Scientist: An arginine stands out on one helix of our target, the large ribosomal subunit protein bL25 from Bacillales, where the starting minibinder meets it with acidic side chains and a histidine.

The target sequence is: MSTVLQAKERKEFRNSNLTQLRNEGNIPGVVYGNKIESKAIYLNGPDFIKTIRETGRNAVFSLDVEGTKHDVVLSDYQADPLKNEITHLDFRAVDMSQEITAEVRIELVGDAAGVKDGGVLQQPVHELSVSAKPNDIPQSVEVNIADLQVGESITAADIKAGRGFTINTDDETVIASILAPRQEEEISTGEEQEPGIPENQEGRETEANEE

The starting binder is: SEFNRLMRKFLSLILNPPENPEESDEAFKELIRELERLIEESEDPEEREELRDLLEDVRHEFEEQRRRRRRQ

Computed backbone of the complex, before any changes:
Amino acid sequence: MSTVLQAKERKEFRNSNLTQLRNEGNIPGVVYGNKIESKAIYLNGPDFIKTIRETGRNAVFSLDVEGTKHDVVLSDYQADPLKNEITHLDFRAVDMSQEITAEVRIELVGDAAGVKDGGVLQQPVHELSVSAKPNDIPQSVEVNIADLQVGESITAADIKAGRGFTINTDDETVIASILAPRQEEEISTGEEQEPGIPENQEGRETEANEE
Amino acid sequence: SEFNRLMRKFLSLILNPPENPEESDEAFKELIRELERLIEESEDPEEREELRDLLEDVRHEFEEQRRRRRRQ
């Protein structure tokens, strides 16, 4: 089901105006791509949250900019690193008949046998590069790890078959692995703890000398 | 407003949760605590209702993200 978000074109670009838009509950953004000129916009934050929670981050939705509708995906965003707040949204207009590439979250499912045996689960990558038509991009790729034993791993090659989309990630990329239980590094700390020590102790203790 | 600032923080947790599960959980808990504080301090019934609605959404999302991790 296509969700329609309402947006308005921004005519003012000064920072004080952006702050005011955010204080009114809006999030500034831009729409670009698919043979359109870039448009600076803003939209209602709560409406956007509702939309992405219903449809998923990677979904295509309709963005109505003052009467002109675009099929868009969320392409990028900007956040304030000190406040951890989203400050700007980048939407890419897409052609529904053409493939796009997106990053899609990996969800590991199942309780790995190796972890039950004391191993440590590692997940080196959390997203996969995927190509498909916009409506065929999944919200996540589930990877079953229940049968992984200590010392085993799953690669991108292991998960590519049988899908309605293409996984572009290199075949050799490790998705998940079970490592042997971590051991503390013990000895390189060395022993030569006191290689040149003991100065003052030397000098002072010779007070035995004075007296 | 404080509501809109917290809404933007919530959106950040939705779009890009920290990869470290403990950091992600702590960020959600902090957001929940801030919302609870604002609800207690608010003198405007309409604002309080909006804050409660947001708090419910944040709690629901927190539970969903934790549920997804448990499947791992």

How do they fit together?

Colleague: Every structure and outcome here is computed, and none of these binders has been made or assayed. That arginine is target Arg53, facing the binder's third helix. The binder's first helix lies across a hydrophobic patch that includes target Phe48, Ile49, Ile52 and Ile86.

Scientist: What does R8K/K9P/L15F do to that first helix? Binder Arg8 touches target Arg22, Glu85 and Ile86, Lys9 touches Glu85, and Leu15 sits among Ile52, Arg57, Leu74, Tyr77 and Ile86.

Colleague: It is predicted to be strongly deleterious, with no reliable bound structure. Proline probably disrupts the helix, though the edits cannot be separated.

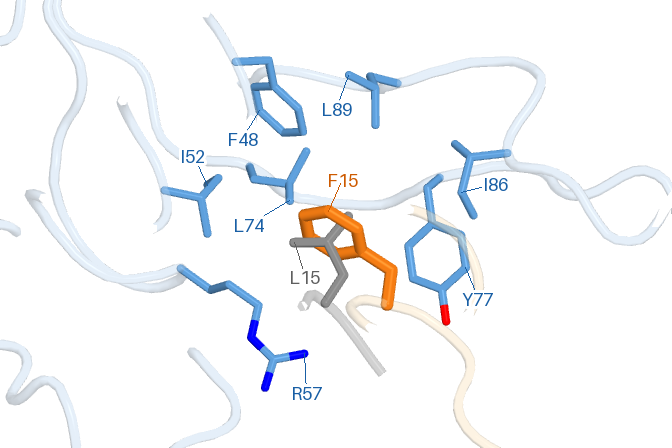
L15F, with the old side chain gray and the new one orange, near target Ile52, Leu74, Tyr77 and Ile86 in blue. Dashes in these pictures mark polar contacts in a single prediction; the text counts only contacts that most of the models share.

Scientist: And L15N/D57W/R71W? Binder Leu15 occupies that patch, Asp57 forms a salt bridge with target Arg53, and binder Arg71 has no lasting partner.

Colleague: This design is also predicted to be strongly deleterious, and its placement is uncertain. Putting an amide among hydrophobic residues and removing a charge pair could both contribute.

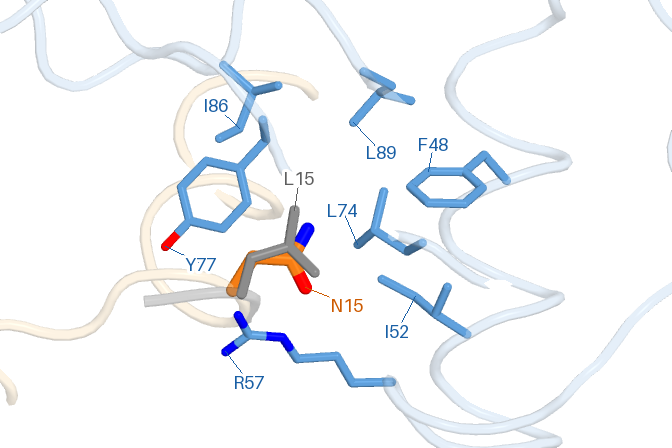
L15N laid onto the earlier design's pose, near target Ile52, Leu74, Tyr77 and Ile86.

Scientist: What about Q72M? The binder's terminal Gln72 only grazes target Leu121 and Gln123.

Colleague: The prediction is neutral, so the starting binder stays. Methionine finds no consistent contact, which may be why it matters little.

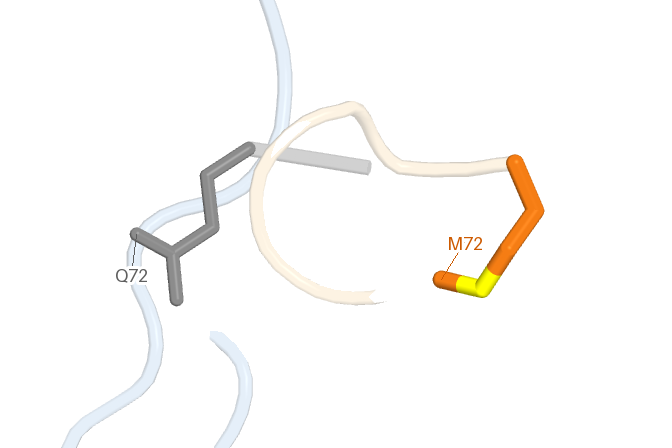
Q72M, with the old binder laid onto the new pose and no target residue close enough to draw.

Scientist: How does N4D/R8N/R71M fare? Binder Asn4 hydrogen-bonds to the target's Asn23 backbone, Arg8 bonds to its Arg22 backbone and pairs with its Glu85, and Arg71 is free.

Colleague: It is predicted to be strongly deleterious. No dependable complex emerges, so losing arginine's reach and charge is only a possible cause.

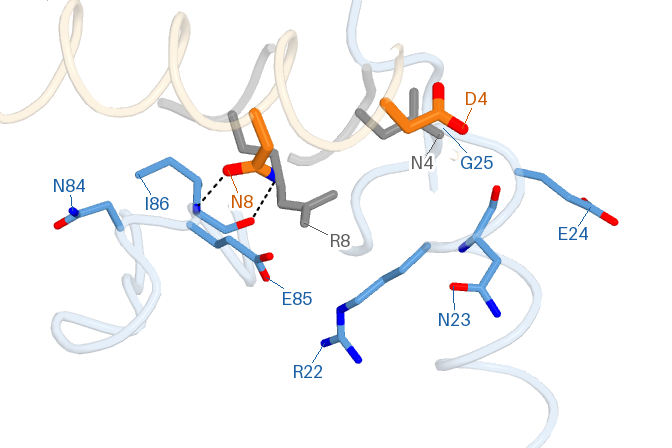
R8N and N4D beside target Arg22, Asn23, Glu85 and Ile86.

Scientist: Consider N4V/S12A/I14L. Binder Asn4 touches target Asn23 and Gly25, Ser12 rests against target Glu85 and Ile86, and Ile14 against target Ile52 and Arg53.

Colleague: This is predicted to be beneficial and becomes the best design so far. Val4 keeps Gly25 but gives up the hydrogen bond, Ala12 keeps serine's neighbours, and Leu14 meets Ile49 and Arg53. Alanine and leucine favor helices more than the residues they replace, which may help, but no single edit can take the credit.

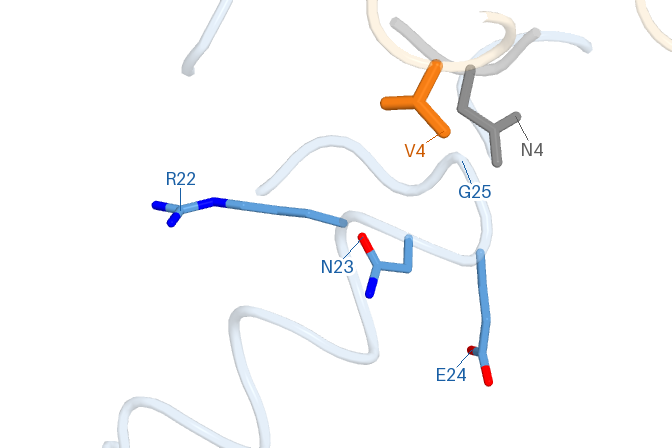
N4V beside target Arg22, Asn23 and Gly25.

Scientist: Building on that, what does L11Q do? Binder Leu11 nestles against target Phe48, Ile49 and Ile86.

Colleague: That edit alone is predicted to be strongly deleterious. Glutamine keeps those neighbours and adds a hydrogen bond to the target's Gly45 backbone. The bond probably cannot repay the cost of stripping water from an amide in such oily surroundings.

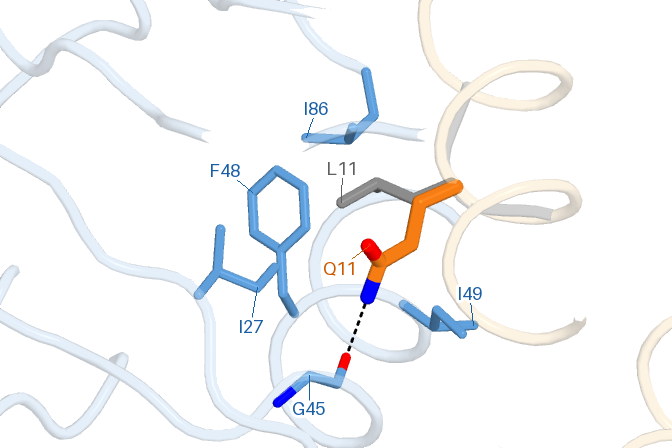
L11Q among target Gly45, Phe48, Ile49 and Ile86.

Scientist: And R5F/M7Q? Binder Arg5 leans on target Glu85, while Met7 spans target Gly25, Gly45, Pro46 and Ile49.

Colleague: The pair is predicted to be deleterious. Phe5 reaches target Lys83 and Glu85, but Gln7 only brushes Pro46 and Ile49. Losing methionine's nonpolar packing is a plausible cause, although it isn't isolated.

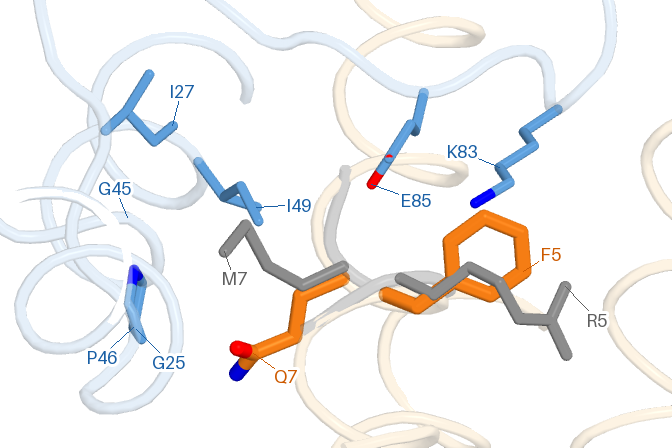
M7Q and R5F with target Pro46, Ile49, Lys83 and Glu85.

Scientist: What happens with F3Y/E61P? Binder Phe3 now rests on target Pro46, and binder Glu61 forms a salt bridge with target Arg53.

Colleague: The predicted effect is deleterious. Both new residues hardly reach those partners, and binder Phe10 and Leu14 lose contact with Arg53. Proline removes a charge and may also distort the third helix.

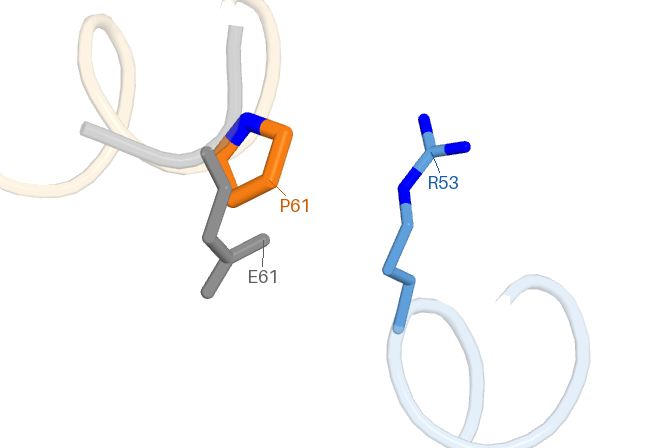
E61P beside target Arg53.

Scientist: How about L14E/D57Y? Binder Leu14 lies against target Ile49 and Arg53, and binder Asp57 pairs with that same arginine.

Colleague: It is predicted to be strongly deleterious, leaving no trustworthy binding arrangement. A charge beside Ile49 and a bulky ring replacing the salt bridge could each be costly.

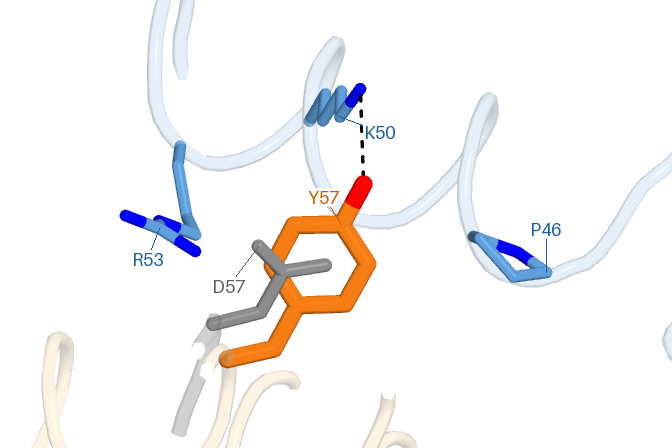
D57Y near target Pro46, Lys50 and Arg53.

Scientist: Take V4L/K9N/L11I. Binder Val4 touches target Gly25, Lys9 touches Glu85, and Leu11 touches Phe48, Ile49 and Ile86.

Colleague: Together they are predicted to be neutral and are not kept. Leu4 shifts to target Asn23, Asn9 bonds to the backbone of target Lys83 and Asn84, and Ile11 keeps leucine's partners while adding Gly45. Position 11 seems to accept another hydrophobic shape.

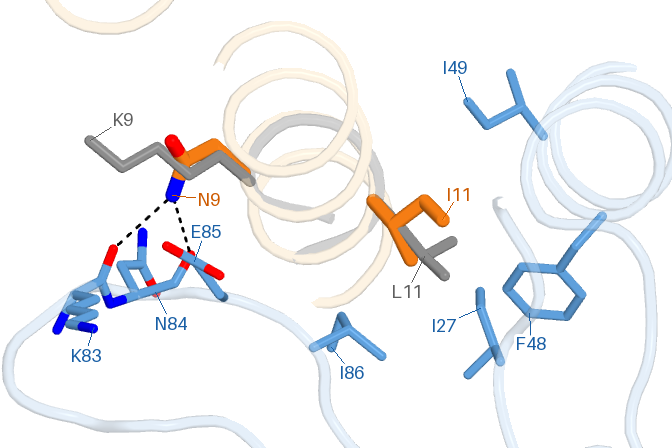
L11I and K9N with target Phe48, Ile49, Lys83, Asn84 and Ile86.

Scientist: What of S24N/H60E? Binder Ser24 has no regular target contact, and binder His60 hydrogen-bonds to target Arg53.

Colleague: This design is predicted to be beneficial, making it the best design so far. Asn24 stays unengaged, Glu60 only skims Arg53, and binder Asp57 loses its salt bridge, while Leu14 gains target Ile52. Extra negative charge near the arginine may help, but the contacts don't clearly explain the gain.

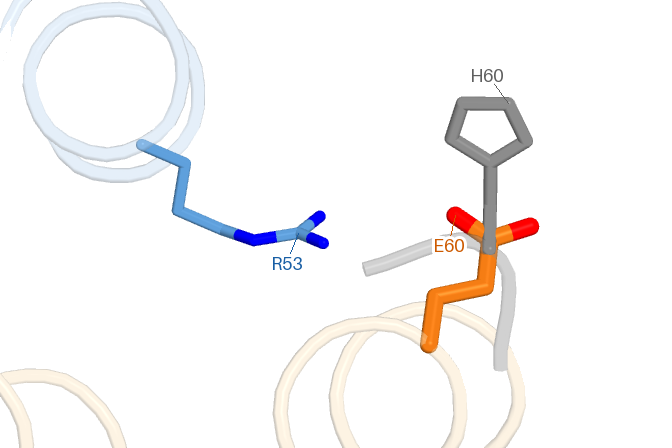
H60E beside target Arg53.

Scientist: And E19Y? Binder Glu19, in the loop after the first helix, lies against target His126.

Colleague: It is predicted to be beneficial and is carried forward. Tyr19 rests against target Arg105 and His126 and hydrogen-bonds to Glu127. Binder Asn16 also gains bonds to target Tyr77 and Arg105, and the binder's Pro17 backbone bonds to Arg105. The ring and hydroxyl probably anchor the loop, where glutamate may have been repelled by Glu127.

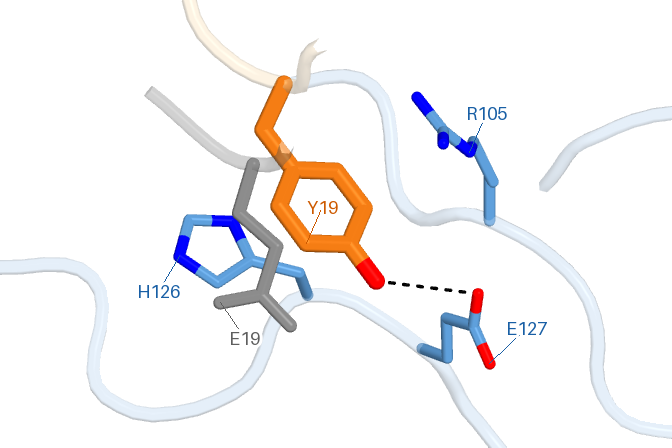
E19Y with target Arg105, His126 and Glu127.

Scientist: What does L11M/L15A/P18Q do? Binder Leu11 and Leu15 cover the hydrophobic patch around target Ile86, and Pro18 just grazes target Arg105.

Colleague: The prediction is strongly deleterious, with no convincing docked structure. Alanine probably leaves much of Leu15's space empty, though the other edits could contribute.

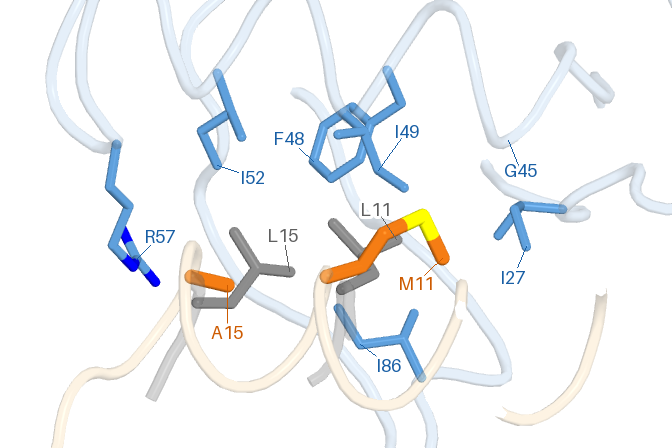
L11M and L15A with target Phe48, Ile49, Ile52 and Ile86.

Scientist: Then what about R5N/L11M? Binder Arg5 touches target Glu85, and Leu11 again touches Phe48, Ile49 and Ile86.

Colleague: That is predicted to be neutral, so neither edit is kept. Asn5 retains Glu85 and bonds to target Arg22, while Met11 adds target Ile27, Gly45 and Leu89. More contacts need not mean a better design. Methionine looks tolerable here, which points toward L15A or P18Q in the previous design.

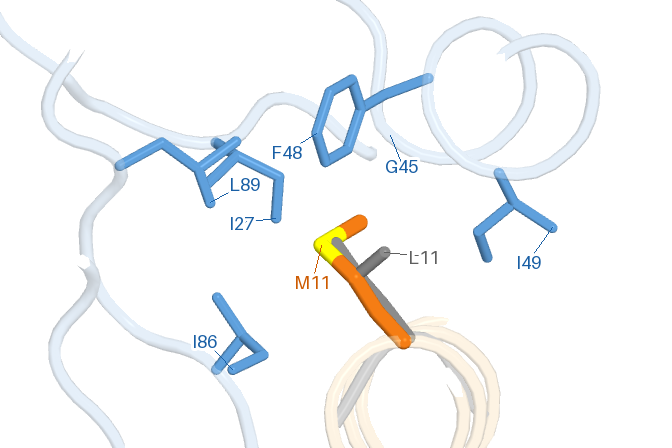
L11M among target Ile27, Phe48, Ile49, Ile86 and Leu89.

Scientist: How does E40R/S42T fare? Neither Glu40 nor Ser42 of the binder stays in touch with the target.

Colleague: Its predicted effect is neutral, and the best design so far stands. Neither replacement engages the target, which likely explains the result.

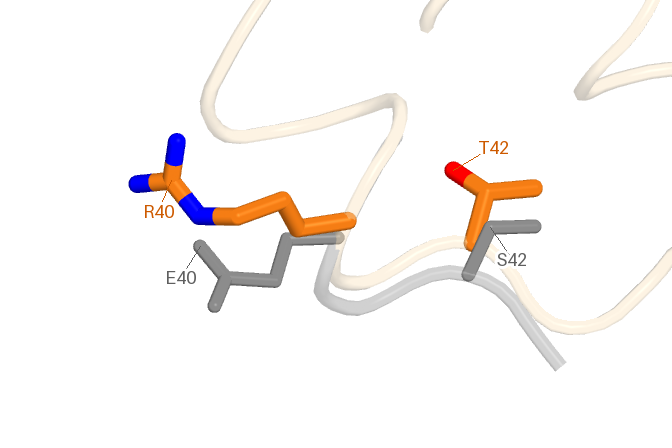
E40R and S42T, with no target residue close enough to draw.

Scientist: And F10N/E60D/E64D? Binder Phe10 sits on target Ile49, binder Glu60 now forms a salt bridge with target Arg53, and binder Glu64 brushes that arginine.

Colleague: This is predicted to be strongly deleterious. Asn10 scarcely reaches Ile49, Asp60 scarcely reaches Arg53, and Asp64 has no stable contact. The shorter side chains seem to sacrifice both packing and charge pairing.

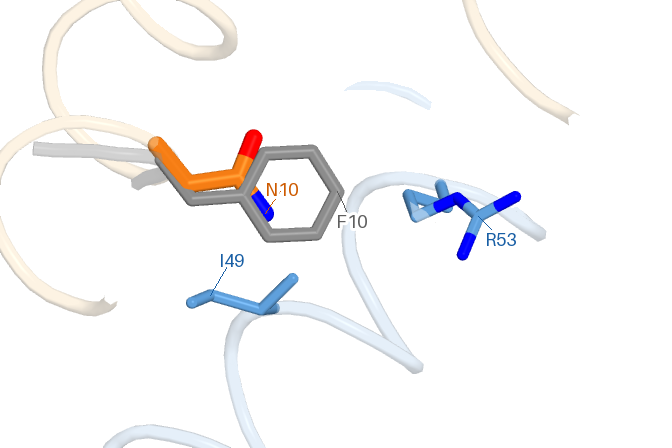
F10N near target Ile49 and Arg53.

Scientist: Which design comes out best overall?

Colleague: The one carrying N4V/S12A/I14L/E19Y/S24N/H60E. It is predicted to be far better than the start, with a confidently modelled interface.

Its sequence is: SEFVRLMRKFLALLLNPPYNPEENDEAFKELIRELERLIEESEDPEEREELRDLLEDVREEFEEQRRRRRRQ

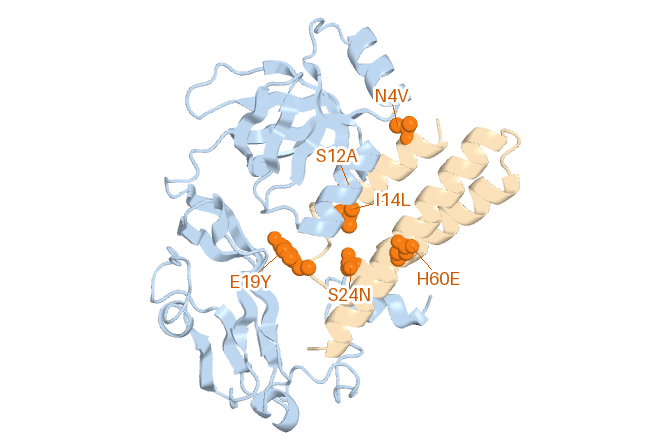
The final complex, with the target pale blue, the binder pale orange and side chains that differ from the start as orange spheres.

Scientist: So what does this target want from a binder?

Colleague: The predictions favor a nonpolar helix face, with binder Met7, Phe10, Leu11, Leu14 and Leu15 covering the patch around target Ile49 and Ile86. The evidence is clearest at position 11, where isoleucine and methionine appear tolerated and glutamine does not. Binder Val4 and Ala12 are favored as a group with Leu14.

Around that core, they favor binder Arg8 by target Arg22 and Glu85, glutamates at binder positions 60 and 61 facing target Arg53, and binder Tyr19 against target Arg105, His126 and Glu127. They disfavor polar or much smaller residues on the nonpolar face, proline within the contacting helices, and removing or shortening the acids near Arg53, though most of those warnings rest on combined edits.